Fitting a nanobody to a JAB domain-containing protein

This site on a JAB domain-containing protein asks a binder to handle two kinds of chemistry at once. Exposed aromatic and aliphatic side chains offer a surface to bury, but acidic and polar groups lie close by, and these need new partners if they lose their water. All structures and outcomes here come from computation, with no affinity measured.

Target: MKLIDTPIKLNFLKLITRLSLLNNCEICGLGVKNSLFFLKNIAPDKKTGFLVDPIDYFGIFNKSKIDFCFHSHPEGSCNPSSMDIEMSQNALIDFLIFSVRDKKFSLYNPVREETIYFSI

Starting nanobody: DVQLVESGGGLVHPGGSLRLSCAASGRTSSIMAMGWFRQAPGKDREFVAAIDWSDGSTYYADSVQGRFTISRDNDKNSVYLQMNSLKPEDTAVYYCAALAQRRGGGRYGPYLYWGRGTQVTVSS

Predicted starting complex, target first:
């Protein structure tokens, strides 16, 4: 497995990978400084999207500088969808996407409007 | 898409009260929660209050707990913020926010919509 430099800590990537592989549904959460917050996915169809408890989202979103939002794609690529891009631009937060199928990450930066791809 | 329009801001003396309103229009069936944030000059935007659209659960920032009450009108897609015992430090632009389910490209996820804001000034 080839490592590629990324602004996201390797131990965060390993934990996201491990938990994504243990679940058959999209997982999601936030990276804040030196912490990961895994949020319960409450979506009706957890294979094609994610929804979070909105009070958790509002509370974390406002009170801390969020470094990135993450979610997994159990059955698709890690390419950011048009919706992922819009959500990232709306929040001005990097989006980290993990493909369980391909075991690959993407990181979308909404300021530079660029996506990088990598594996661990 | 969801559009949000705030009203009810104004100037009040310390200890006074105001009631803010926010009406949502557009794809309102996608709303999961609504709430209020505020931003004072030179400060970061901060959470004030939110209400879950499915079960009506309410949440408040510590700084407003006991003084502010968020409520909703099921039929009008509207939320209200009753602000009592106002203090000078409550002076800010208050923004309505809605967290909605948004769809595109065969996928969906949370999307945050913002209103334009309404000014609240608490001054002697």
């Amino acid at each position: 497995m080839k490592l590629i430099d990324t602004p996201i800590k390797l131990n965060f990537l390993k934990l996201i990978t491990r938990l994504s592989l243990l679940n058959n549904c999209e997982i999601c959460g936030l990276g804040v400084k030196n912490s990961l917050f895994f949020l319960k996915n409450i979506a009706p169809d957890k294979k094609t999207g994610f929804l979070v408890d909105p009070i958790d989202y509002f509370g974390i979103f406002n009170k801390s500088k969020i470094d990135f939002c993450f979610h997994s794609h159990p059955e698709g690529s890690c390419n950011p969808s048009s919706m992922d891009i819009e959500m990232s631009q709306n929040a001005l937060i990097d989006f980290l996407i993990f493909s369980v199928r391909d075991k690959k990450f993407s990181l979308y930066n909404p300021v530079r409007e660029e996506t990088i791809y990598f594996s661990i | 898409d969801v559009q949000l329009v705030e009203s009810g801001g104004g100037l009040v003396h310390p200890g006074g009260s105001l009631r803010l309103s926010c009406a949502a229009s557009g794809r309102t069936s996608s709303i999961m929660a609504m709430g209020w944030f505020r931003q004072a000059p030179g400060k970061d935007r901060e959470f004030v209050a939110a209400i879950d659209w499915s079960d009506g659960s309410t949440y408040y920032a510590d700084s407003v707990q006991g003084r502010f009450t968020i409520s909703r009108d099921n039929d009008k897609n509207s939320v209200y913020l009753q602000m009592n015992s106002l203090k000078p430090e409550d002076t800010a632009v208050y923004y309505c926010a809605a967290l909605a389910q948004r769809r595109g490209g065969g996928r969906y996820g949370p999307y945050l919509y913002w209103g334009r804001g309404t000014q609240v000034t608490v001054s002697s």

Residues are numbered sequentially along each chain, without an antibody numbering scheme. At the start, the binder's CDR1, CDR2 and framework cover the target helix bearing Pro54, Ile55 and Phe58. Its long CDR3 loop reaches across target Leu51 to Glu26 and His73, and to a second helix bearing Met83, Glu86, Met87 and Asn90. Each candidate is made from the best design so far and compared with it, and only improvements are carried forward.

1. Does D52W/R107K leave the nanobody binding better or worse? Worse, by prediction. Binder Arg107 originally forms a salt bridge with target Glu26 and a hydrogen bond to His73, while binder Asp52 sits near the like charge of target Asp53. The candidate cannot be placed reliably, so its new contacts are unknown and neither mutation can be singled out.

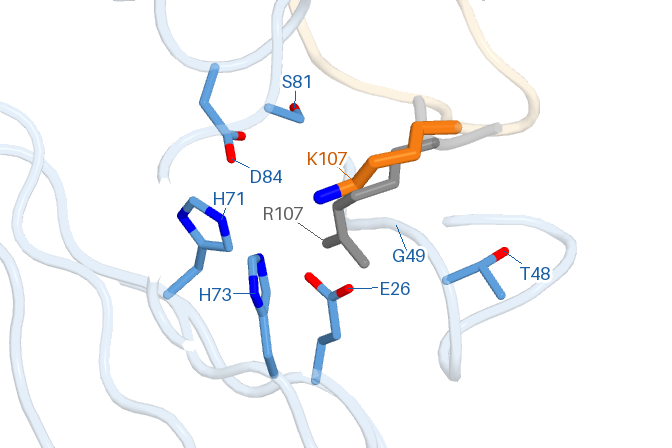
R107K near target Glu26, His73 and Asp84, with the old side chain gray, the new one orange and target residues blue. Each close-up shows one of several predicted models, with close polar atoms joined by dashes; only those that persist from model to model count as bonds in the text.

2. Is Q101P/G104E/Y108M an improvement or a regression? A predicted improvement, and all three mutations are kept. Binder Pro101 preserves the contact with target Leu51, and Glu104 rests against target Met83 despite approaching the negative Glu86. Binder Met108 gives up tyrosine's hydrogen bond to the target Asp45 backbone, but still touches Pro44 and Leu51 and now pairs its backbone with target Phe50 as well as Thr48. This candidate alone cannot apportion the credit.

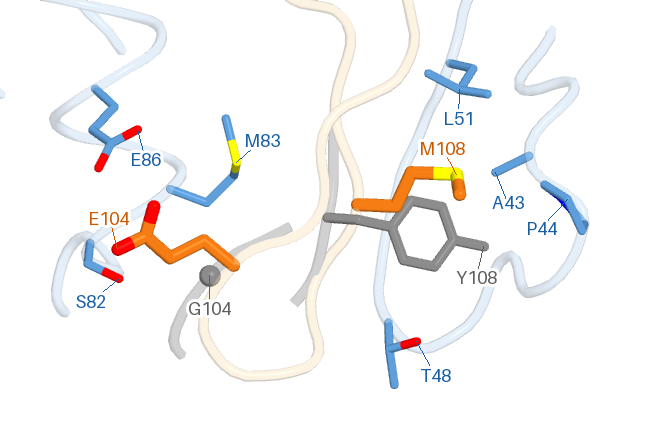
Y108M and G104E with target Pro44, Thr48, Leu51, Met83 and Glu86.

3. Does A33V/R107S/G109A give a better, worse or equivalent binder? A far worse one, as modelled, with no dependable bound structure. Serine cannot reproduce the salt bridge from binder Arg107 to target Glu26. The other mutations add bulk beside target Pro54 and Phe58, and beside Phe50, Leu51 and Met87, so any of the three could contribute.

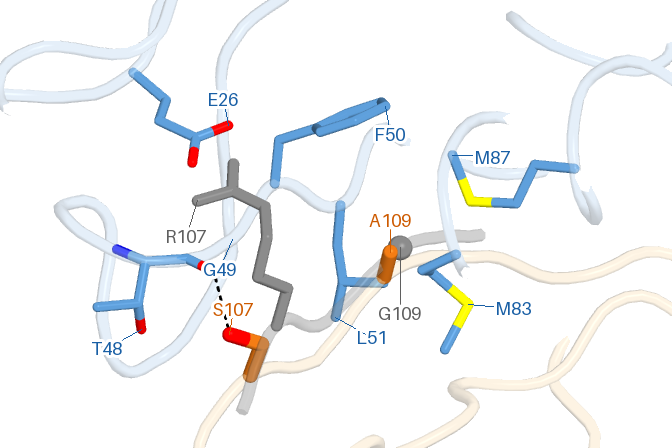
R107S and G109A with target Glu26, Phe50, Leu51 and Met87.

4. If M108Y/Y111Q is introduced, is binding predicted to drop? Yes, steeply. Binder Tyr111 lies along target Met83, Glu86, Met87 and Asn90, a surface that glutamine probably covers less well than a ring does. However, the methionine facing target Pro44 and Leu51 is also replaced, and the new complex is too uncertain to interpret.

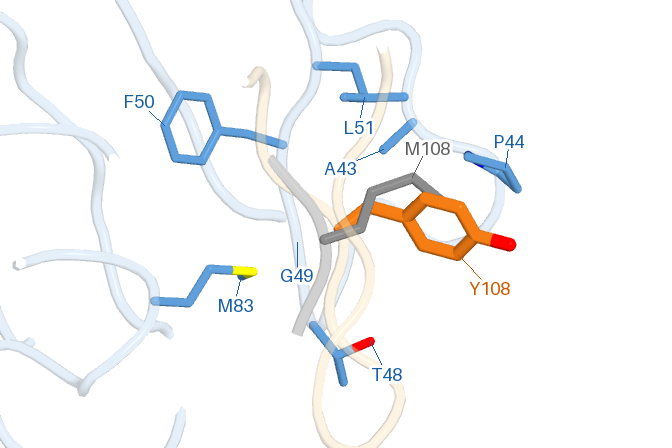
M108Y beside target Pro44, Thr48, Phe50 and Leu51.

5. Is binding better or worse with M108T/G109D/Y113A? It is computed to be far worse, and no trustworthy arrangement emerges. Threonine has less reach than methionine toward target Pro44 and Leu51, and aspartate puts a charge where binder Gly109 grazes nonpolar target side chains. Both are plausible costs. Binder Tyr113 has no consistent target contact to lose, though it might support the loop.

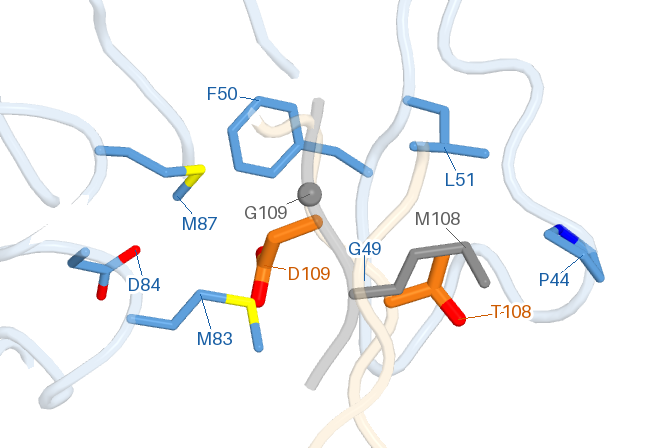
M108T and G109D with target Pro44, Phe50, Leu51, Asp84 and Met87.

6. Does G109L improve on the best design so far or set it back? It is a large predicted setback. Leucine presses against target Phe50, Met83 and Met87, but binder Arg107 shifts from target His73 toward His71 and Thr48, and binder Met108 loses its backbone bond with target Thr48. A bulky side chain here seems to displace its neighbors, even when its greasy character suits the surroundings.

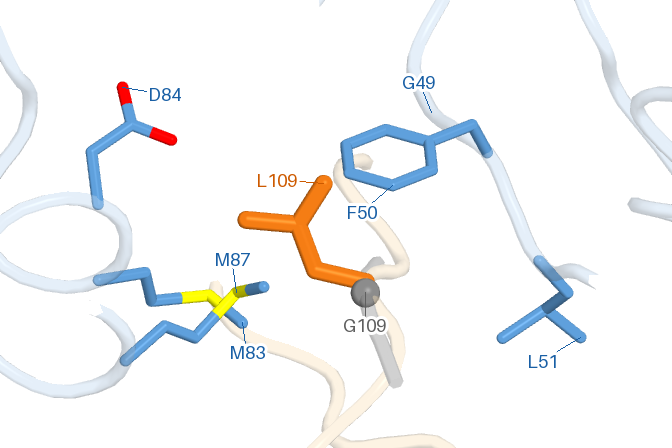
G109L among target Phe50, Leu51, Met83 and Met87.

7. How does D52N fare: better, worse or equivalent? About equivalent in predicted binding, so binder Asp52 stays. Asparagine removes the binder's negative charge beside target Asp53 and only brushes that residue and Pro54. Elsewhere, packing on target Tyr57 and Phe61 is gained while polar links to Asn62, Lys65 and Asn90 are lost. Either the repulsion is mild or these changes offset its removal.

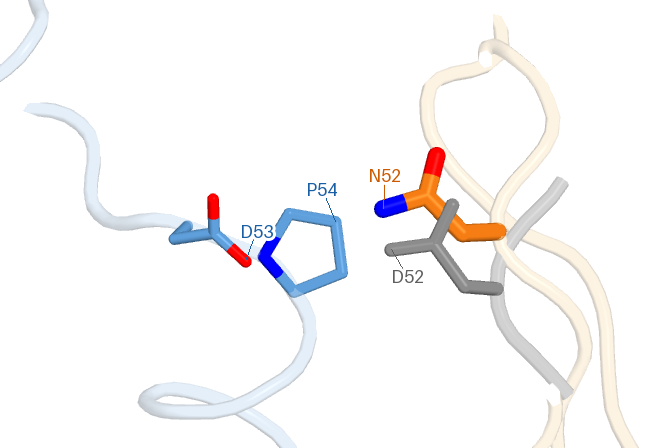
D52N next to target Asp53 and Pro54.

8. Suppose E104G/G106S/Y111L is made: is binding expected to fall? Yes, by a wide margin, and the binder's placement becomes uncertain. The mutations remove the side chain lying on target Met83, enlarge a glycine near target Thr48, and replace the ring against target Glu86, Met87 and Asn90. Losing binder Tyr111 is again a suspect, though not an isolated one.

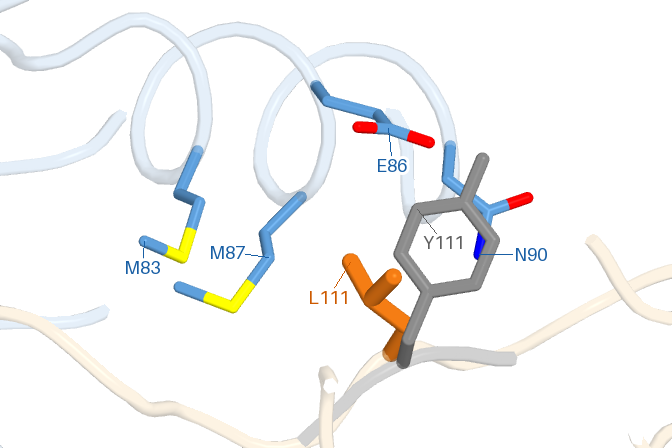
Y111L facing target Met83, Glu86, Met87 and Asn90.

9. With M108Y alone, does the nanobody hold the target more tightly or less? Less tightly, the prediction says. Tyrosine touches more of the target loop, adding Ala43, Asp45 and Gly49 and a hydrogen bond to the Asp45 backbone. Its backbone pairing with target Thr48 disappears, as does a bond from binder Trp114 to target Asn90. Flexible methionine may fit more easily, which suggests that Y108M contributes to the gain in candidate 2.

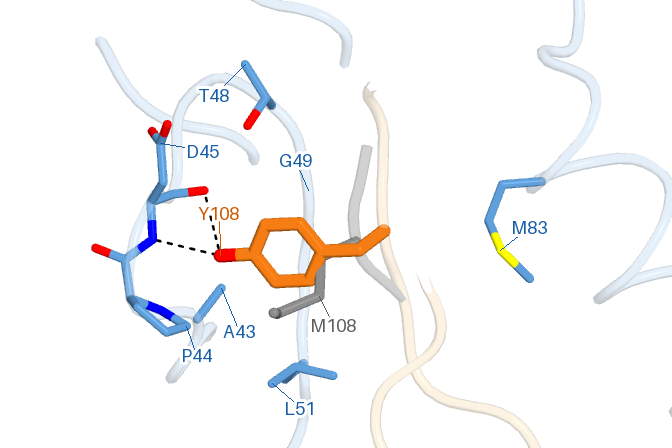
M108Y against target Ala43, Pro44, Asp45, Thr48 and Leu51.

10. Is G106Q/R107S an advance or a regression? A severe regression, as computed, with no reliable geometry to inspect. Binder Arg107 again loses the charged group that reaches target Glu26 and His73. Replacing binder Gly106, which only skims target Thr48, may also restrict how the loop bends.

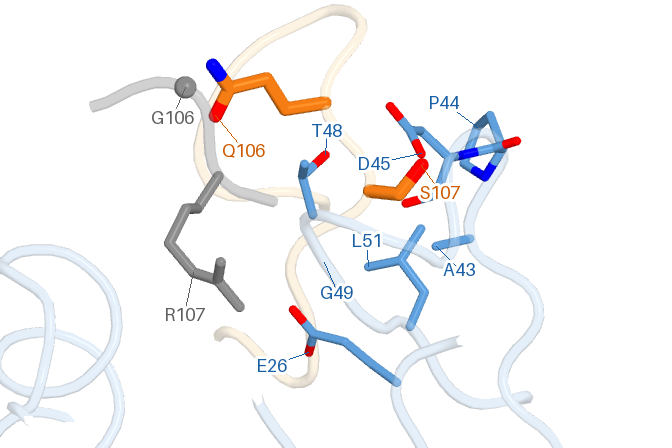
R107S and G106Q, overlaid on the earlier design's pose, near target Glu26, Pro44 and Thr48.

11. Is R103L/R107L/G109P a better binder, a worse one or an equal? Far worse in the prediction, which settles on no convincing complex. Binder Arg103 makes only glancing contact with target Met83, whereas Arg107 supplies a charge for target Glu26 that leucine lacks. Proline also stiffens the backbone at binder position 109, and these effects cannot be separated.

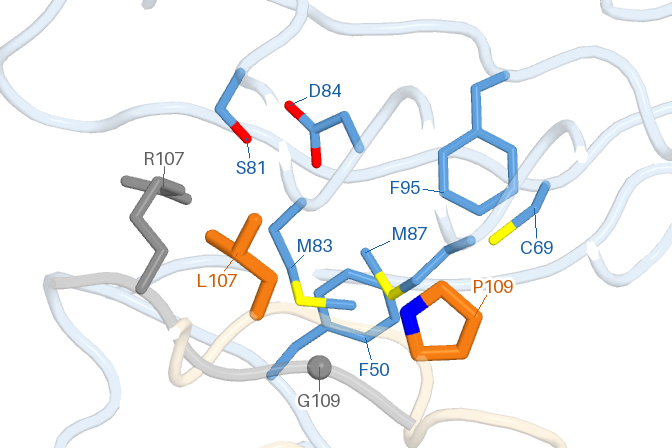
R107L and G109P, overlaid on the earlier design's pose, near target Phe50, Met83, Asp84 and Met87.

12. With D52Y/G106L/L112H in place, is binding predicted to weaken? Yes, although each new residue finds a partner. Binder Tyr52 lies on target Pro54 and Ile55, Leu106 bonds through its backbone to target Thr48, and His112 hydrogen-bonds to target Tyr57. Perhaps the losses outweigh these gains: position 112 leaves target Phe58 and Asn90, binder Arg107 stops packing against target His73, and binder Met108 loses its bond with target Thr48.

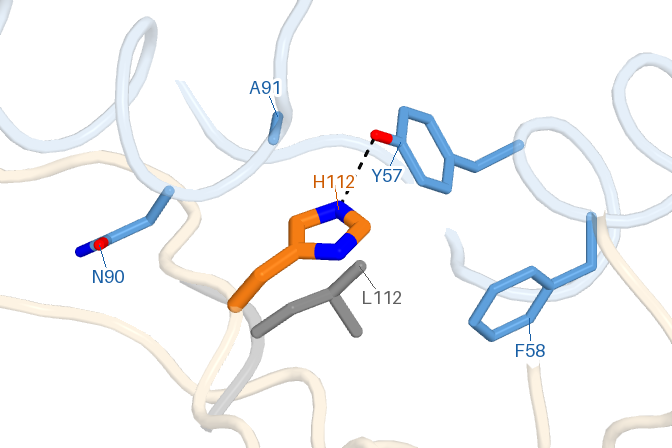
L112H with target Tyr57, Phe58, Asn90 and Ala91.

13. Does P110V leave binding better or worse? Far worse, as modelled. Binder Pro110 nestles against target Phe50, Leu51 and Met87, while the valine candidate has no well-defined position on the target. Since valine is similarly sized and nonpolar, the likely loss is the backbone shape imposed by proline's ring.

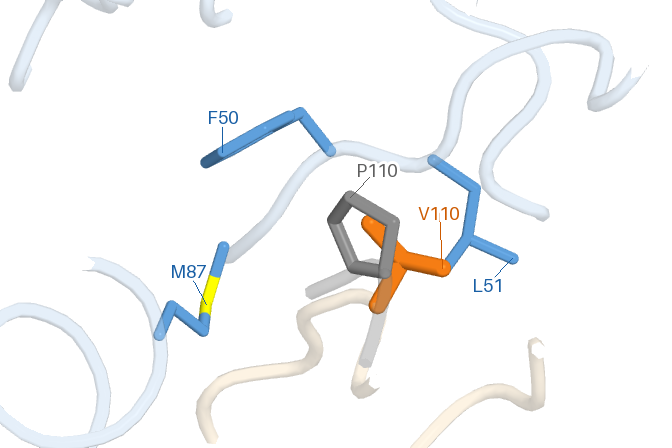
P110V beside target Phe50, Leu51 and Met87.

14. Is A50P/A100L a step forward or back? A large predicted step forward, and both mutations are kept. Binder Ala50 touches only target Phe58, whereas proline spans Ile55 too. Binder Met32, Asp52 and Ala97 also gain packing on target Leu51, Ile55 and Phe58 respectively, though some contacts elsewhere lapse. Fuller burial of this nonpolar patch may explain the gain. Binder position 100 makes no lasting target contact before or after, but could act indirectly.

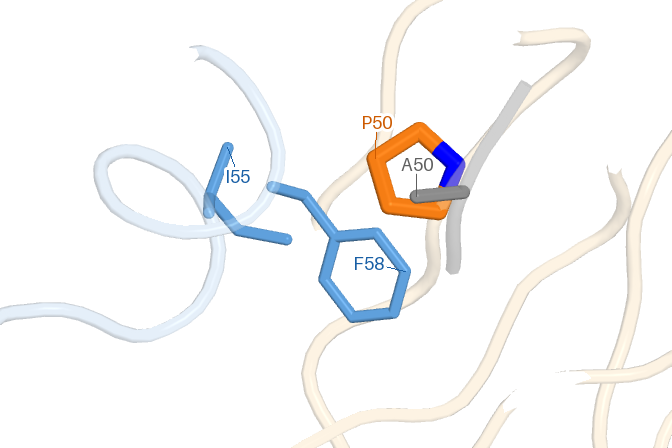
A50P against target Ile55 and Phe58.

15. Does P50A/M108Y come out better, worse or level? Far worse in computed binding. Binder positions 50 and 52 lose their hold on target Ile55, and Ala97 leaves target Phe58, while Tyr108 spreads over the target loop with both backbone bonds intact. The drop exceeds that of M108Y alone in candidate 9, hinting that binder Pro50 matters, although the backgrounds differ.

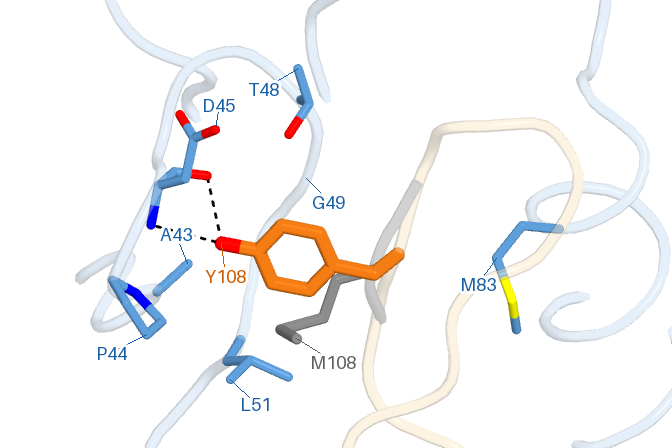
M108Y with target Pro44, Asp45, Thr48, Gly49 and Leu51.

16. Would A33V be expected to reduce binding? Yes, sharply. Valine keeps alanine's contacts with target Pro54 and Phe58 and adds Ile55, but binder Met32 comes off target Leu51 and binder Arg107 off target Thr48. A branched side chain may wedge apart surfaces that already fit closely.

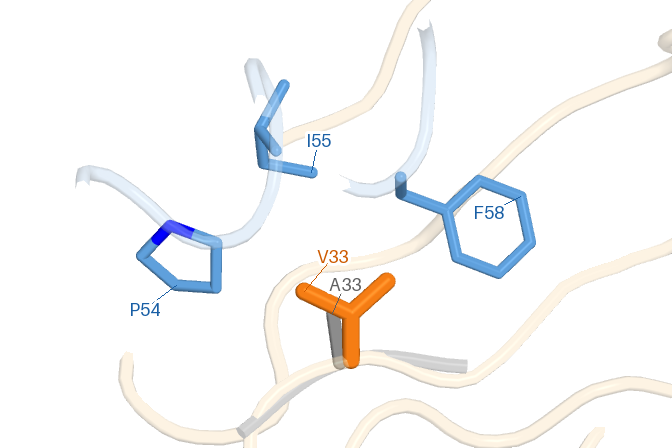
A33V facing target Pro54, Ile55 and Phe58.

17. Is binding better or worse after L99V? Better, by prediction, and the mutation is kept. Valine touches the same target residues as leucine: Pro54, Tyr57 and Phe58. Backbone hydrogen bonds appear from binder Phe47 to target Asn62 and from binder Pro110 to target Tyr57, so the shorter side chain may let the proteins settle closer.

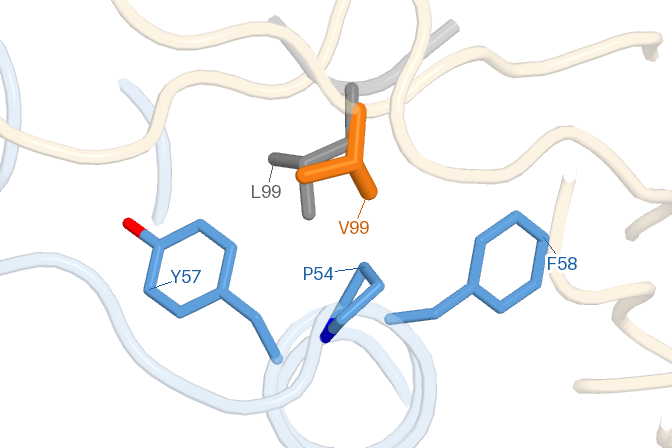
L99V among target Pro54, Tyr57 and Phe58.

18. Is M32V/P110L/Y111F an improvement or a regression? A large predicted regression. Binder Val32 no longer reaches target Leu51, and Leu110 trades target Phe50 and Met87 for Pro54, which binder Ala33 and Val99 cease to touch. Binder Phe111 still lies on target Glu86 and Asn90, adding Met83 and Met87. Candidate 13 makes the lost proline a likely cause, without excluding the others.

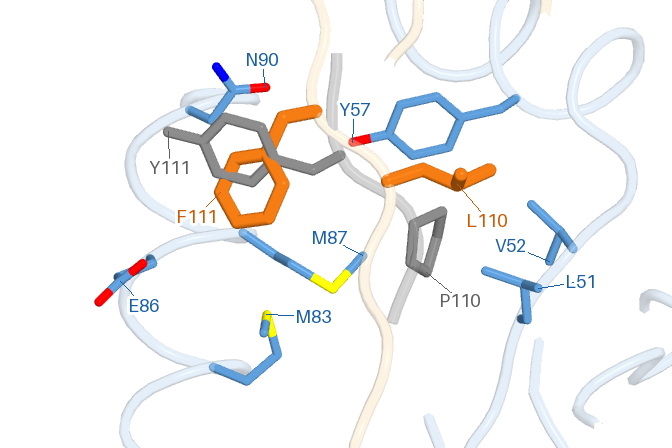
P110L and Y111F with target Leu51, Tyr57, Glu86, Met87 and Asn90.

The best design overall is candidate 17, which carries A50P/L99V/A100L/Q101P/G104E/Y108M. Its interface is modelled with confidence, and it is predicted to bind far better than the starting nanobody.

Final sequence: DVQLVESGGGLVHPGGSLRLSCAASGRTSSIMAMGWFRQAPGKDREFVAPIDWSDGSTYYADSVQGRFTISRDNDKNSVYLQMNSLKPEDTAVYYCAAVLPRREGGRMGPYLYWGRGTQVTVSS

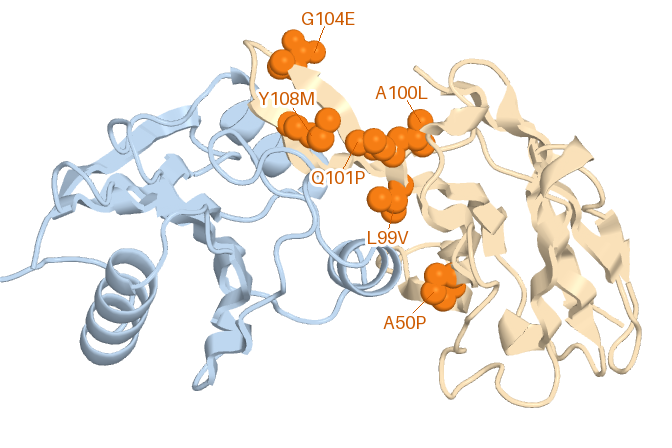
The whole final complex, with the target pale blue, the binder pale orange and the side chains that differ from the start as orange spheres.

What does this target want from a binder? On its Pro54, Ile55, Tyr57 and Phe58 patch, the predictions favor compact nonpolar side chains: binder Ala33, Val99 and Pro50, the last introduced together with Leu100. The binder's aromatic Phe37, Phe47 and Tyr59 complete the cover.

Along CDR3, the predictions favor methionine over tyrosine at 108, against target Pro44 and Leu51, followed by glycine at 109 and proline at 110 beside target Phe50 and Met87. They also support keeping binder Arg107 for target Glu26 and His73, and binder Tyr111 and Leu112 around target Asn90, although these are only changed in combinations. Binder Arg102 pairs with target Glu86 and is never varied.

The predictions argue against adding bulk at binder positions 33 and 109 or replacing Pro110, and show no clear benefit from neutralizing Asp52. Extra contact at one position appears to be a poor bargain when it disturbs the packing and backbone hydrogen bonds around it.